Client: The target is a lipocalin/cytosolic fatty-acid binding domain-containing protein from Clostridiaceae, possibly just one domain of it.

Target sequence: MGRYTTDNGNIKLICNLDLDKYLGKWYEIGKFSARGQNGLDNVTATYTLKDNGKIKVYNEGFKEGKKRSITGSAGLRNKNCKGGLFVRFFWPFKSEYNVIKLAKDYRYAVVTGDDKSKLWILSRAPKMADKDYNEIINFLDSKGFKTGEILTTKQNWS

Starting minibinder: ETLAEEVERYKSKAEKEVKKSGGKKKKLLKRLIEIAKILLKLIKDGFDPFTVPVKEFKKLVEEVMQ

Predicted structure:
């Protein structure tokens, strides 16, 4: 709660996030990589509402031209802050999913985990305008993220 | 240390502890060894840290070993 939900040296979450507007498909523009791991190309995350009120999470990417995908579920961590979710892909683990920057028209989102070592830069389009990307980088710099370590995700849907 | 090496290290810790454990603890450690295999596969496939919960896995191994 206090790590990303308050303004006392922590990064504020987007607590007034409209979940219906947030659902759908997101393209990954950039991320922090796992240590010693080659990542995936053409990464997308698709969020849809399930009958039980939770969110279906469908993540997809390509490695050496072959599709890799995984399905999980997400739910609100705190009803009073809709930018704070948890995501589960397999029992017994949950991961924090914290929206820390969101465009007013929902064209991009910036997500971190339980600490600053996890980062996703997401966009509704596979290519992000330079102005938007620069605004995001300046924001992340100001919050102490290691922006020089961000890897740009290849998005070549042709 | 790579993420895969870290998971392998904790898998080995659990494997050693299984040999001197019984009952519920042994059953839980065996489950964690199988989870480690899943994590290693996901890491090889290229999934990111939100999908591959290595920090949480390590914590759970430590808790069961106490």
């Amino acid at each position: 709660m206090g790590r990303y939900t308050t303004d006392n040296g922590n990064i504020k979450l987007i607590c007034n996030l409209d979940l219906d507007k947030y659902l759908g498909k997101w393209y990954e523009i950039g991320k922090f990589s796992a240590r010693g791991q080659n990542g995936l190309d053409n990464v997308t995350a698709t969020y849809t509402l399930k009958d039980n009120g939770k969110i279906k999470v469908y993540n997809e990417g390509f490695k050496e031209g072959k599709k890799r995908s995984i399905t999980g579920s997400a739910g609100l961590r705190n009803k009073n802050c809709k930018g704070g979710l948890f995501v589960r892909f397999f029992w017994p683990f949950k991961s924090e999913y914290n929206v820390i920057k969101l465009a007013k028209d929902y064209r991009y989102a910036v997500v971190t985990g339980d600490d600053k070592s996890k980062l996703w830069i997401l966009s509704r389009a596979p290519k992000m305008a330079d102005k938007d990307y620069n605004e995001i980088i300046n924001f992340l710099d100001s919050k102490g993220f290691k922006t020089g370590e961000i890897l740009t995700t290849k998005q070549n849907w042709s | 240390e790579t993420l895969a090496e870290e998971v392998e290290r904790y898998k080995s810790k659990a494997e050693k502890e299984v040999k001197k454990s019984g009952g519920k603890k042994k059953k839980l450690l065996k489950r964690l060894i199988e989870i480690a295999k899943i994590l290693l596969k996901l890491i090889k496939d290229g999934f990111d840290p939100f999908t591959v919960p290595v920090k949480e896995f390590k914590k759970l191994v430590e808790e069961v070993m106490q």

Consultant: Every structure and effect on binding discussed here is a computed prediction, not a measurement.

Client: What's the likely effect of L39I, in the binder's second helix?

Consultant: Likely no real change. Leucine and isoleucine both rest against the target's F90, which seems to accept either hydrophobic shape. The starting design remains the template.

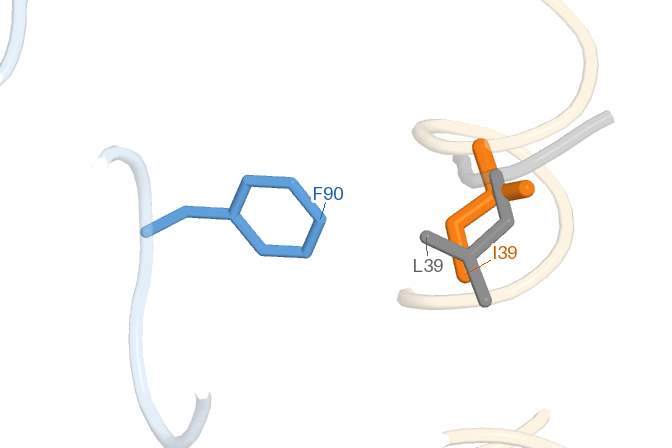
L39I beside target F90, with the old side chain gray, the new one orange and target residues blue. These views use one predicted model apiece and draw its polar contacts as dashes; only those that persist from model to model count as bonds in the text.

Client: Does I35L, in the same helix, make the binder stick better?

Consultant: No, predicted binding stays about level, so I35 stays. Isoleucine touches the target's F93, and leucine adds F90. However, the binder's L3 and E6 lose their bonds to target R35, which may offset that.

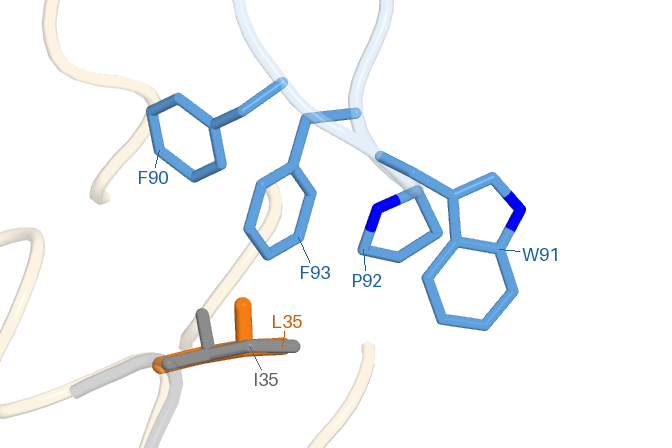
I35L with target F90, W91, P92 and F93.

Client: How does D48Q, in the loop after that helix, alter recognition of the target?

Consultant: Predicted recognition is essentially unchanged. Aspartate lies against the target's W120, near the like-charged E28. Glutamine removes that charge pairing and trades W120 for target K31 and a hydrogen bond to S33, apparently an even exchange. The template keeps D48.

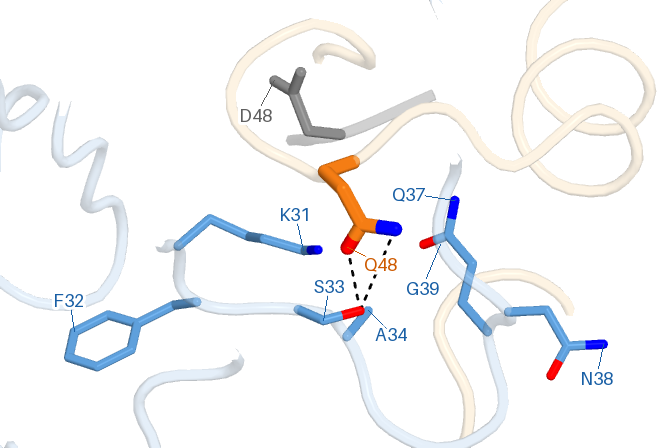
D48Q with nearby target residues, including K31 and S33.

Client: How should I43N, late in the second helix, rank against the template?

Consultant: About level in predicted binding. The backbone hydrogen bond to the target's Q37 persists, and asparagine adds another to the same residue. That brings no evident benefit, perhaps because water serves these polar groups equally well. I43 stays.

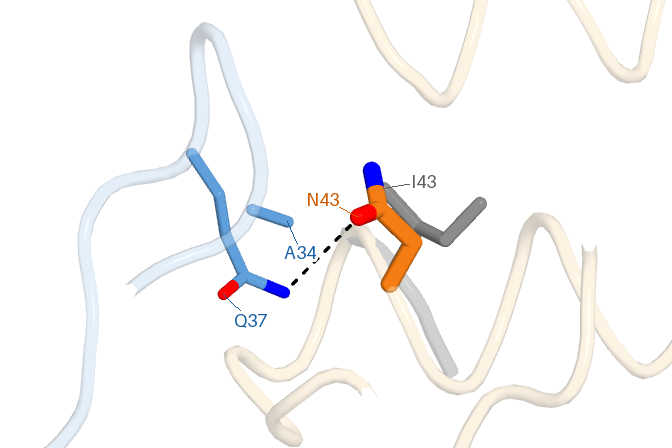
I43N with target A34 and Q37.

Client: What's the likely effect of I35T?

Consultant: Likely a gain in binding, and this candidate becomes the template. Threonine keeps the target's F93, adds F90 and hydrogen-bonds to the backbone of W91. The binder's L28 and L32 also settle against W91. Since leucine reached F90 without benefit, the hydroxyl plausibly makes the difference by anchoring this aromatic loop.

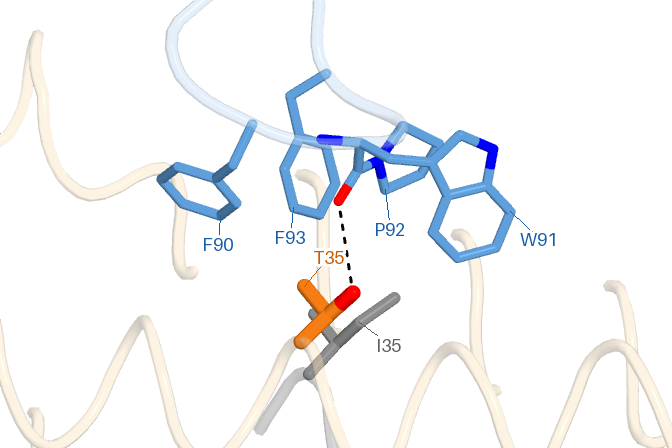
I35T with target F90, W91, P92 and F93.

Client: Does L60W, in the third helix, make the binder stick better?

Consultant: No, it is predicted to weaken binding, so L60 stays. Leucine touches the target's P92, while tryptophan spreads across W91, P92 and F93. But the binder's L28 and L32 lose W91, and T35 loses its hydrogen bond, suggesting that the bulky ring disrupts a better arrangement.

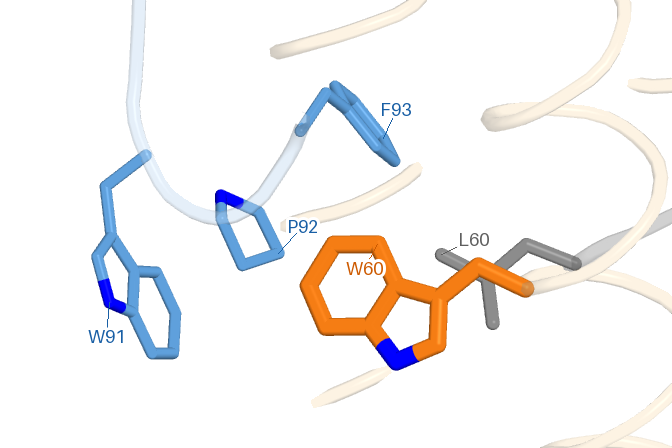
L60W with target W91, P92 and F93.

Client: How does T51I, in the binder's loop, alter recognition?

Consultant: Predicted recognition improves, and I51 joins T35 in the template. Threonine touched only the target's I70, whereas isoleucine also reaches N59, F89 and W120. Replacing the hydroxyl with a larger nonpolar group probably fills this mostly hydrophobic pocket better.

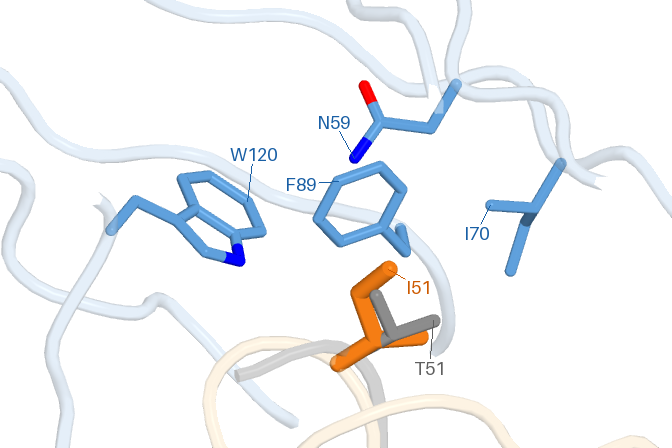
T51I with target N59, I70, F89 and W120.

Client: How should P49A, in the same loop, rank against the template?

Consultant: Above it in predicted binding, so A49 is carried forward too. Proline leaned on the target's S33 and A34. Alanine instead forms a backbone-to-backbone hydrogen bond with target F32. Proline has no amide hydrogen to donate, so freeing that group is a plausible explanation.

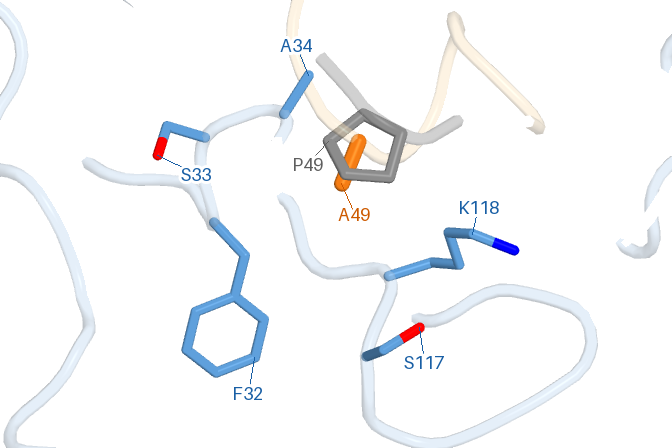
P49A with nearby target residues, including F32, S33 and A34.

Client: What's the likely effect of I38N, in the second helix?

Consultant: Likely a large loss in binding, so I38 stays. Both side chains meet the target's F90, but a polar amide is probably a poor substitute for hydrocarbon against that ring. The binder's loop also loses contacts, including the bond from A49 to target F32.

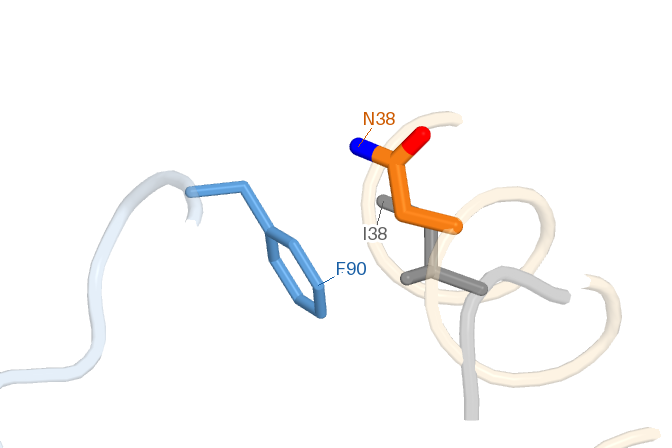
I38N beside target F90.

Client: Does G46L, at the start of the loop, make the binder stick better?

Consultant: No, predicted binding is much worse, and G46 stays. Glycine only grazes the target's N38, G39 and L40. Leucine presses against L40 and K63, while the binder loses hydrogen bonds from K44 to target K63 and from D48 to target W120. The turn may need glycine's small size or backbone freedom.

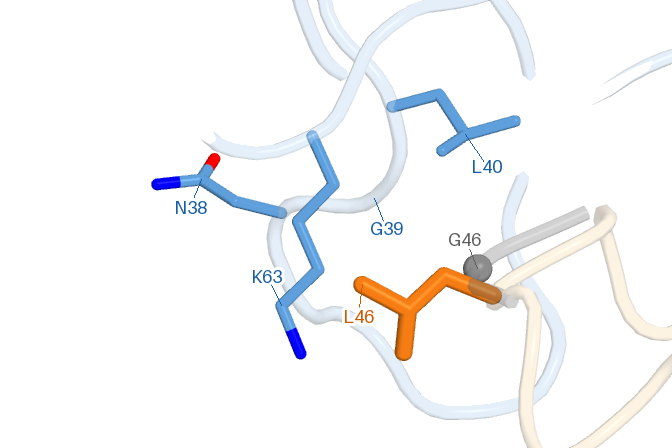
G46L with target N38, G39, L40 and K63.

Client: How does L42A, in the second helix, alter recognition?

Consultant: Predicted recognition worsens, so L42 stays. Leucine spans the target's I70 and F90, but alanine reaches only F90. The binder's T35 also slips off target F90 and F93. The shorter side chain probably leaves this hydrophobic patch underfilled.

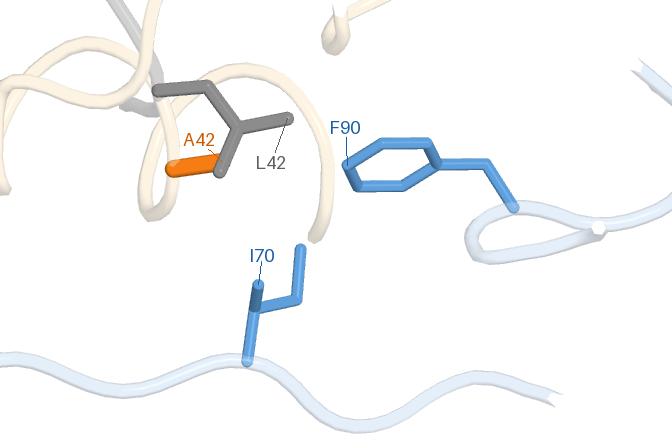
L42A with target I70 and F90.

Client: How should I43L rank against the template?

Consultant: Below it in predicted binding, so I43 stays. Isoleucine now rests against the target's Q37, which leucine hardly reaches, and binder A49 loses its backbone bond. Asparagine engaged Q37 and was tolerated in the starting design, so keeping that contact may matter more than being hydrophobic.

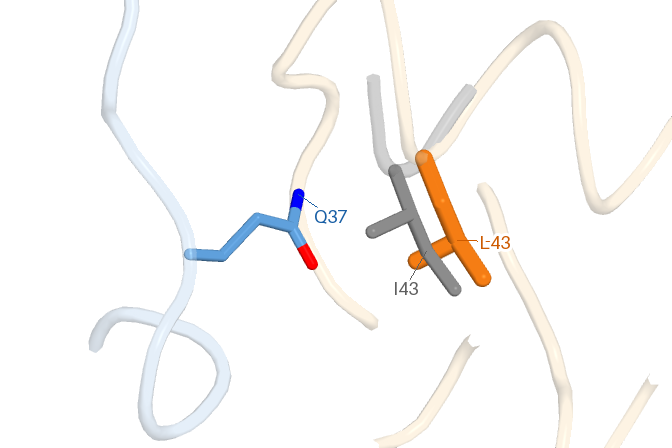
I43L beside target Q37.

Client: What's the likely effect of I51G?

Consultant: Likely a large loss in binding, so the template keeps I51. Glycine gives up the packing with the target's N59, I70, F89 and W120, merely brushing K118 and W120. Binder D48 and A49 lose their hydrogen bonds too. Together with threonine and isoleucine, this suggests that filling the pocket steadies the loop.

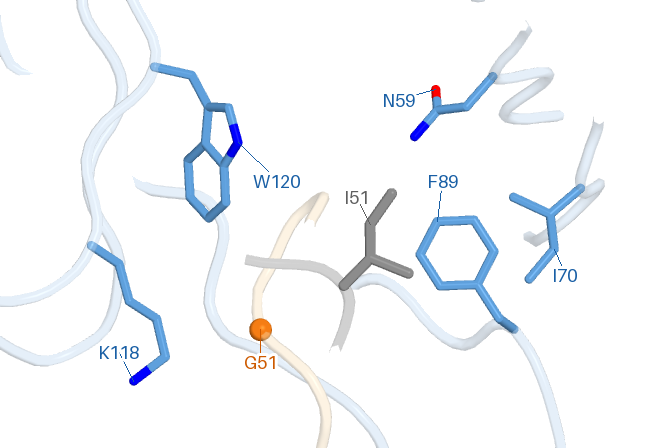
I51G with target N59, I70, F89, K118 and W120.

Client: Does G46K make the binder stick better?

Consultant: No, it is predicted to bind far less well, and G46 stays. Lysine reaches the target's G39, L40 and K63, where glycine made little contact, but binder F50 loses target V111 and T112. Hydrophobic and charged replacements both fare badly, which points to crowding or backbone strain.

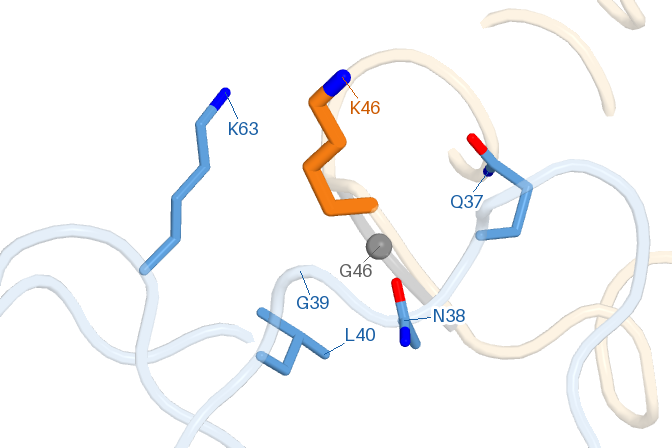
G46K with nearby target residues, including G39, L40 and K63.

Client: How does E6A, in the first helix, alter recognition?

Consultant: Predicted recognition worsens, so E6 stays. Glutamate forms a salt bridge with the target's R35, whereas alanine holds no lasting contact. Binder L3 also loses R35, so the charge pair probably helps tether this helix.

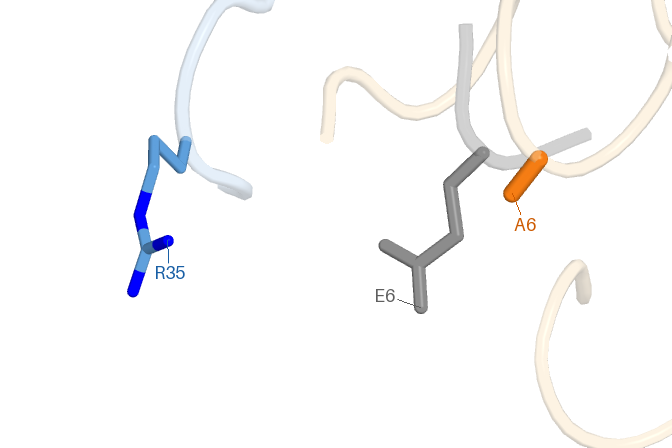
E6A beside target R35.

Client: How should V52A, in the loop, rank against the template?

Consultant: Below it in predicted binding, and V52 stays. Valine only skims the target's A34, and alanine makes no consistent contact, which hardly explains the loss. Valine may support the loop's shape, since the contacts of binder D48, A49 and F50 all shift.

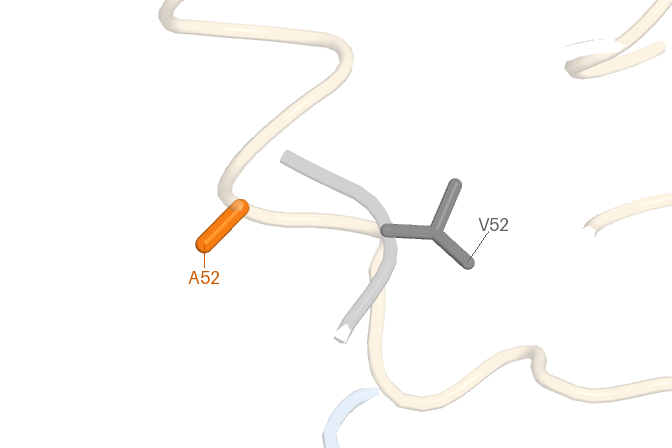
V52A, with the old binder laid onto the new pose and no target residue close enough to draw.

Client: What's the likely effect of L42Q?

Consultant: Likely a large loss in binding, so L42 stays. Glutamine keeps the target's I70 but loses F90, and binder F50 shifts from target V111 and T112 toward V87 and F89. Considering alanine as well, this position seems to need both reach and nonpolar character.

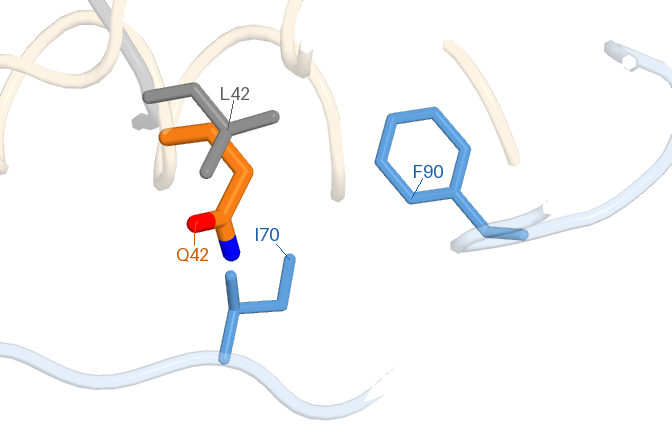
L42Q with target I70 and F90.

Client: Does D48R make the binder stick better?

Consultant: No, predicted binding falls sharply, so D48 stays. In this template, aspartate touches the target's K31 and hydrogen-bonds to W120, despite nearby E28. Arginine instead meets target S33 and the N38 backbone, placing a positive charge near K31, and binder I51 also loses W120. Neutral glutamine was tolerated in the starting design, so repulsion or bulk may be responsible.

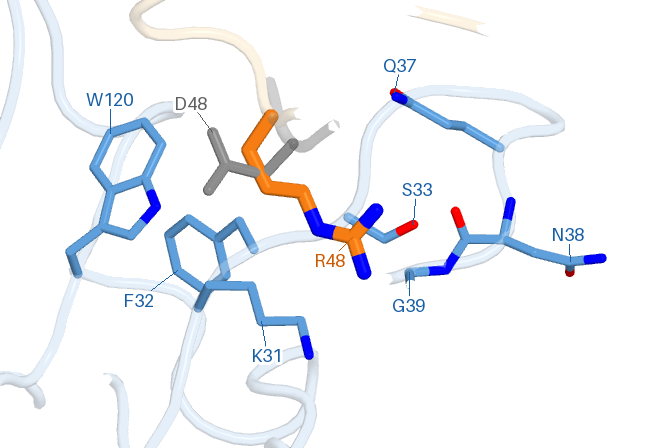
D48R with nearby target residues, including K31, S33, N38 and W120.

Client: How does K44Q, near the end of the second helix, alter recognition?

Consultant: Predicted recognition is about the same, and K44 stays. Both residues hydrogen-bond to the target's K63 through their backbone, which probably explains why the side chain matters little.

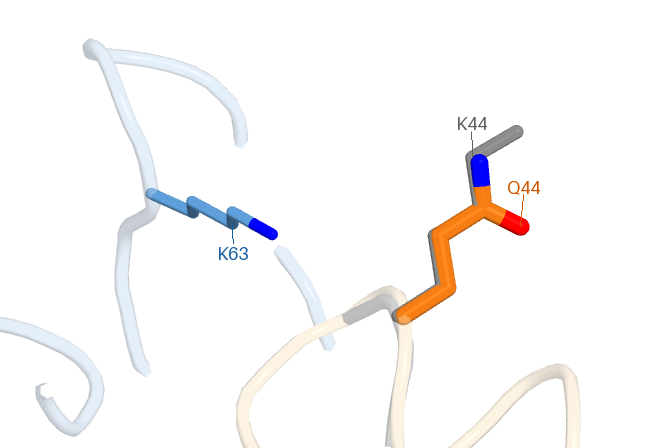
K44Q beside target K63.

Client: Which design is best overall?

Consultant: The one carrying I35T+P49A+T51I, which has a confidently modelled interface and is predicted to bind far better than the start.

Final sequence: ETLAEEVERYKSKAEKEVKKSGGKKKKLLKRLIETAKILLKLIKDGFDAFIVPVKEFKKLVEEVMQ

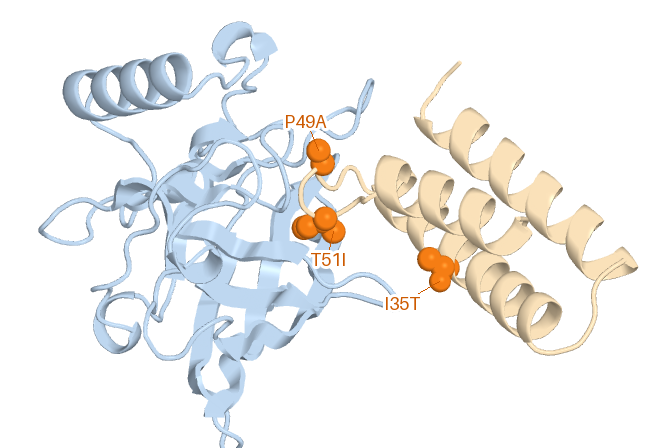
The final complex, with the target pale blue, the binder pale orange and side chains that differ from the start as orange spheres.

Client: What does this target want from a binder?

Consultant: The predictions favor hydrophobic side chains at binder positions 38, 39 and 42 against the target's F90, with leucine at 42 also reaching I70. Threonine suits position 35, where it can bond to the target's W91 backbone.

In the binder's loop, they favor glycine at 46, a free backbone amide at 49, isoleucine filling the pocket at 51 and valine at 52. Aspartate suits 48. Binder F47 and F50 make broad contacts, around target I70 and W120 respectively, though neither was varied. At the edges, binder E6 pairs with target R35, and position 43 appears to need contact with target Q37.

The predictions argue against polar amides at binder positions 38 and 42, trimming 6, 42, 51 or 52, large side chains at 46, leucine at 43, arginine at 48 and tryptophan at 60. Extra contacts seem to help only when the existing packing and hydrogen bonds largely survive.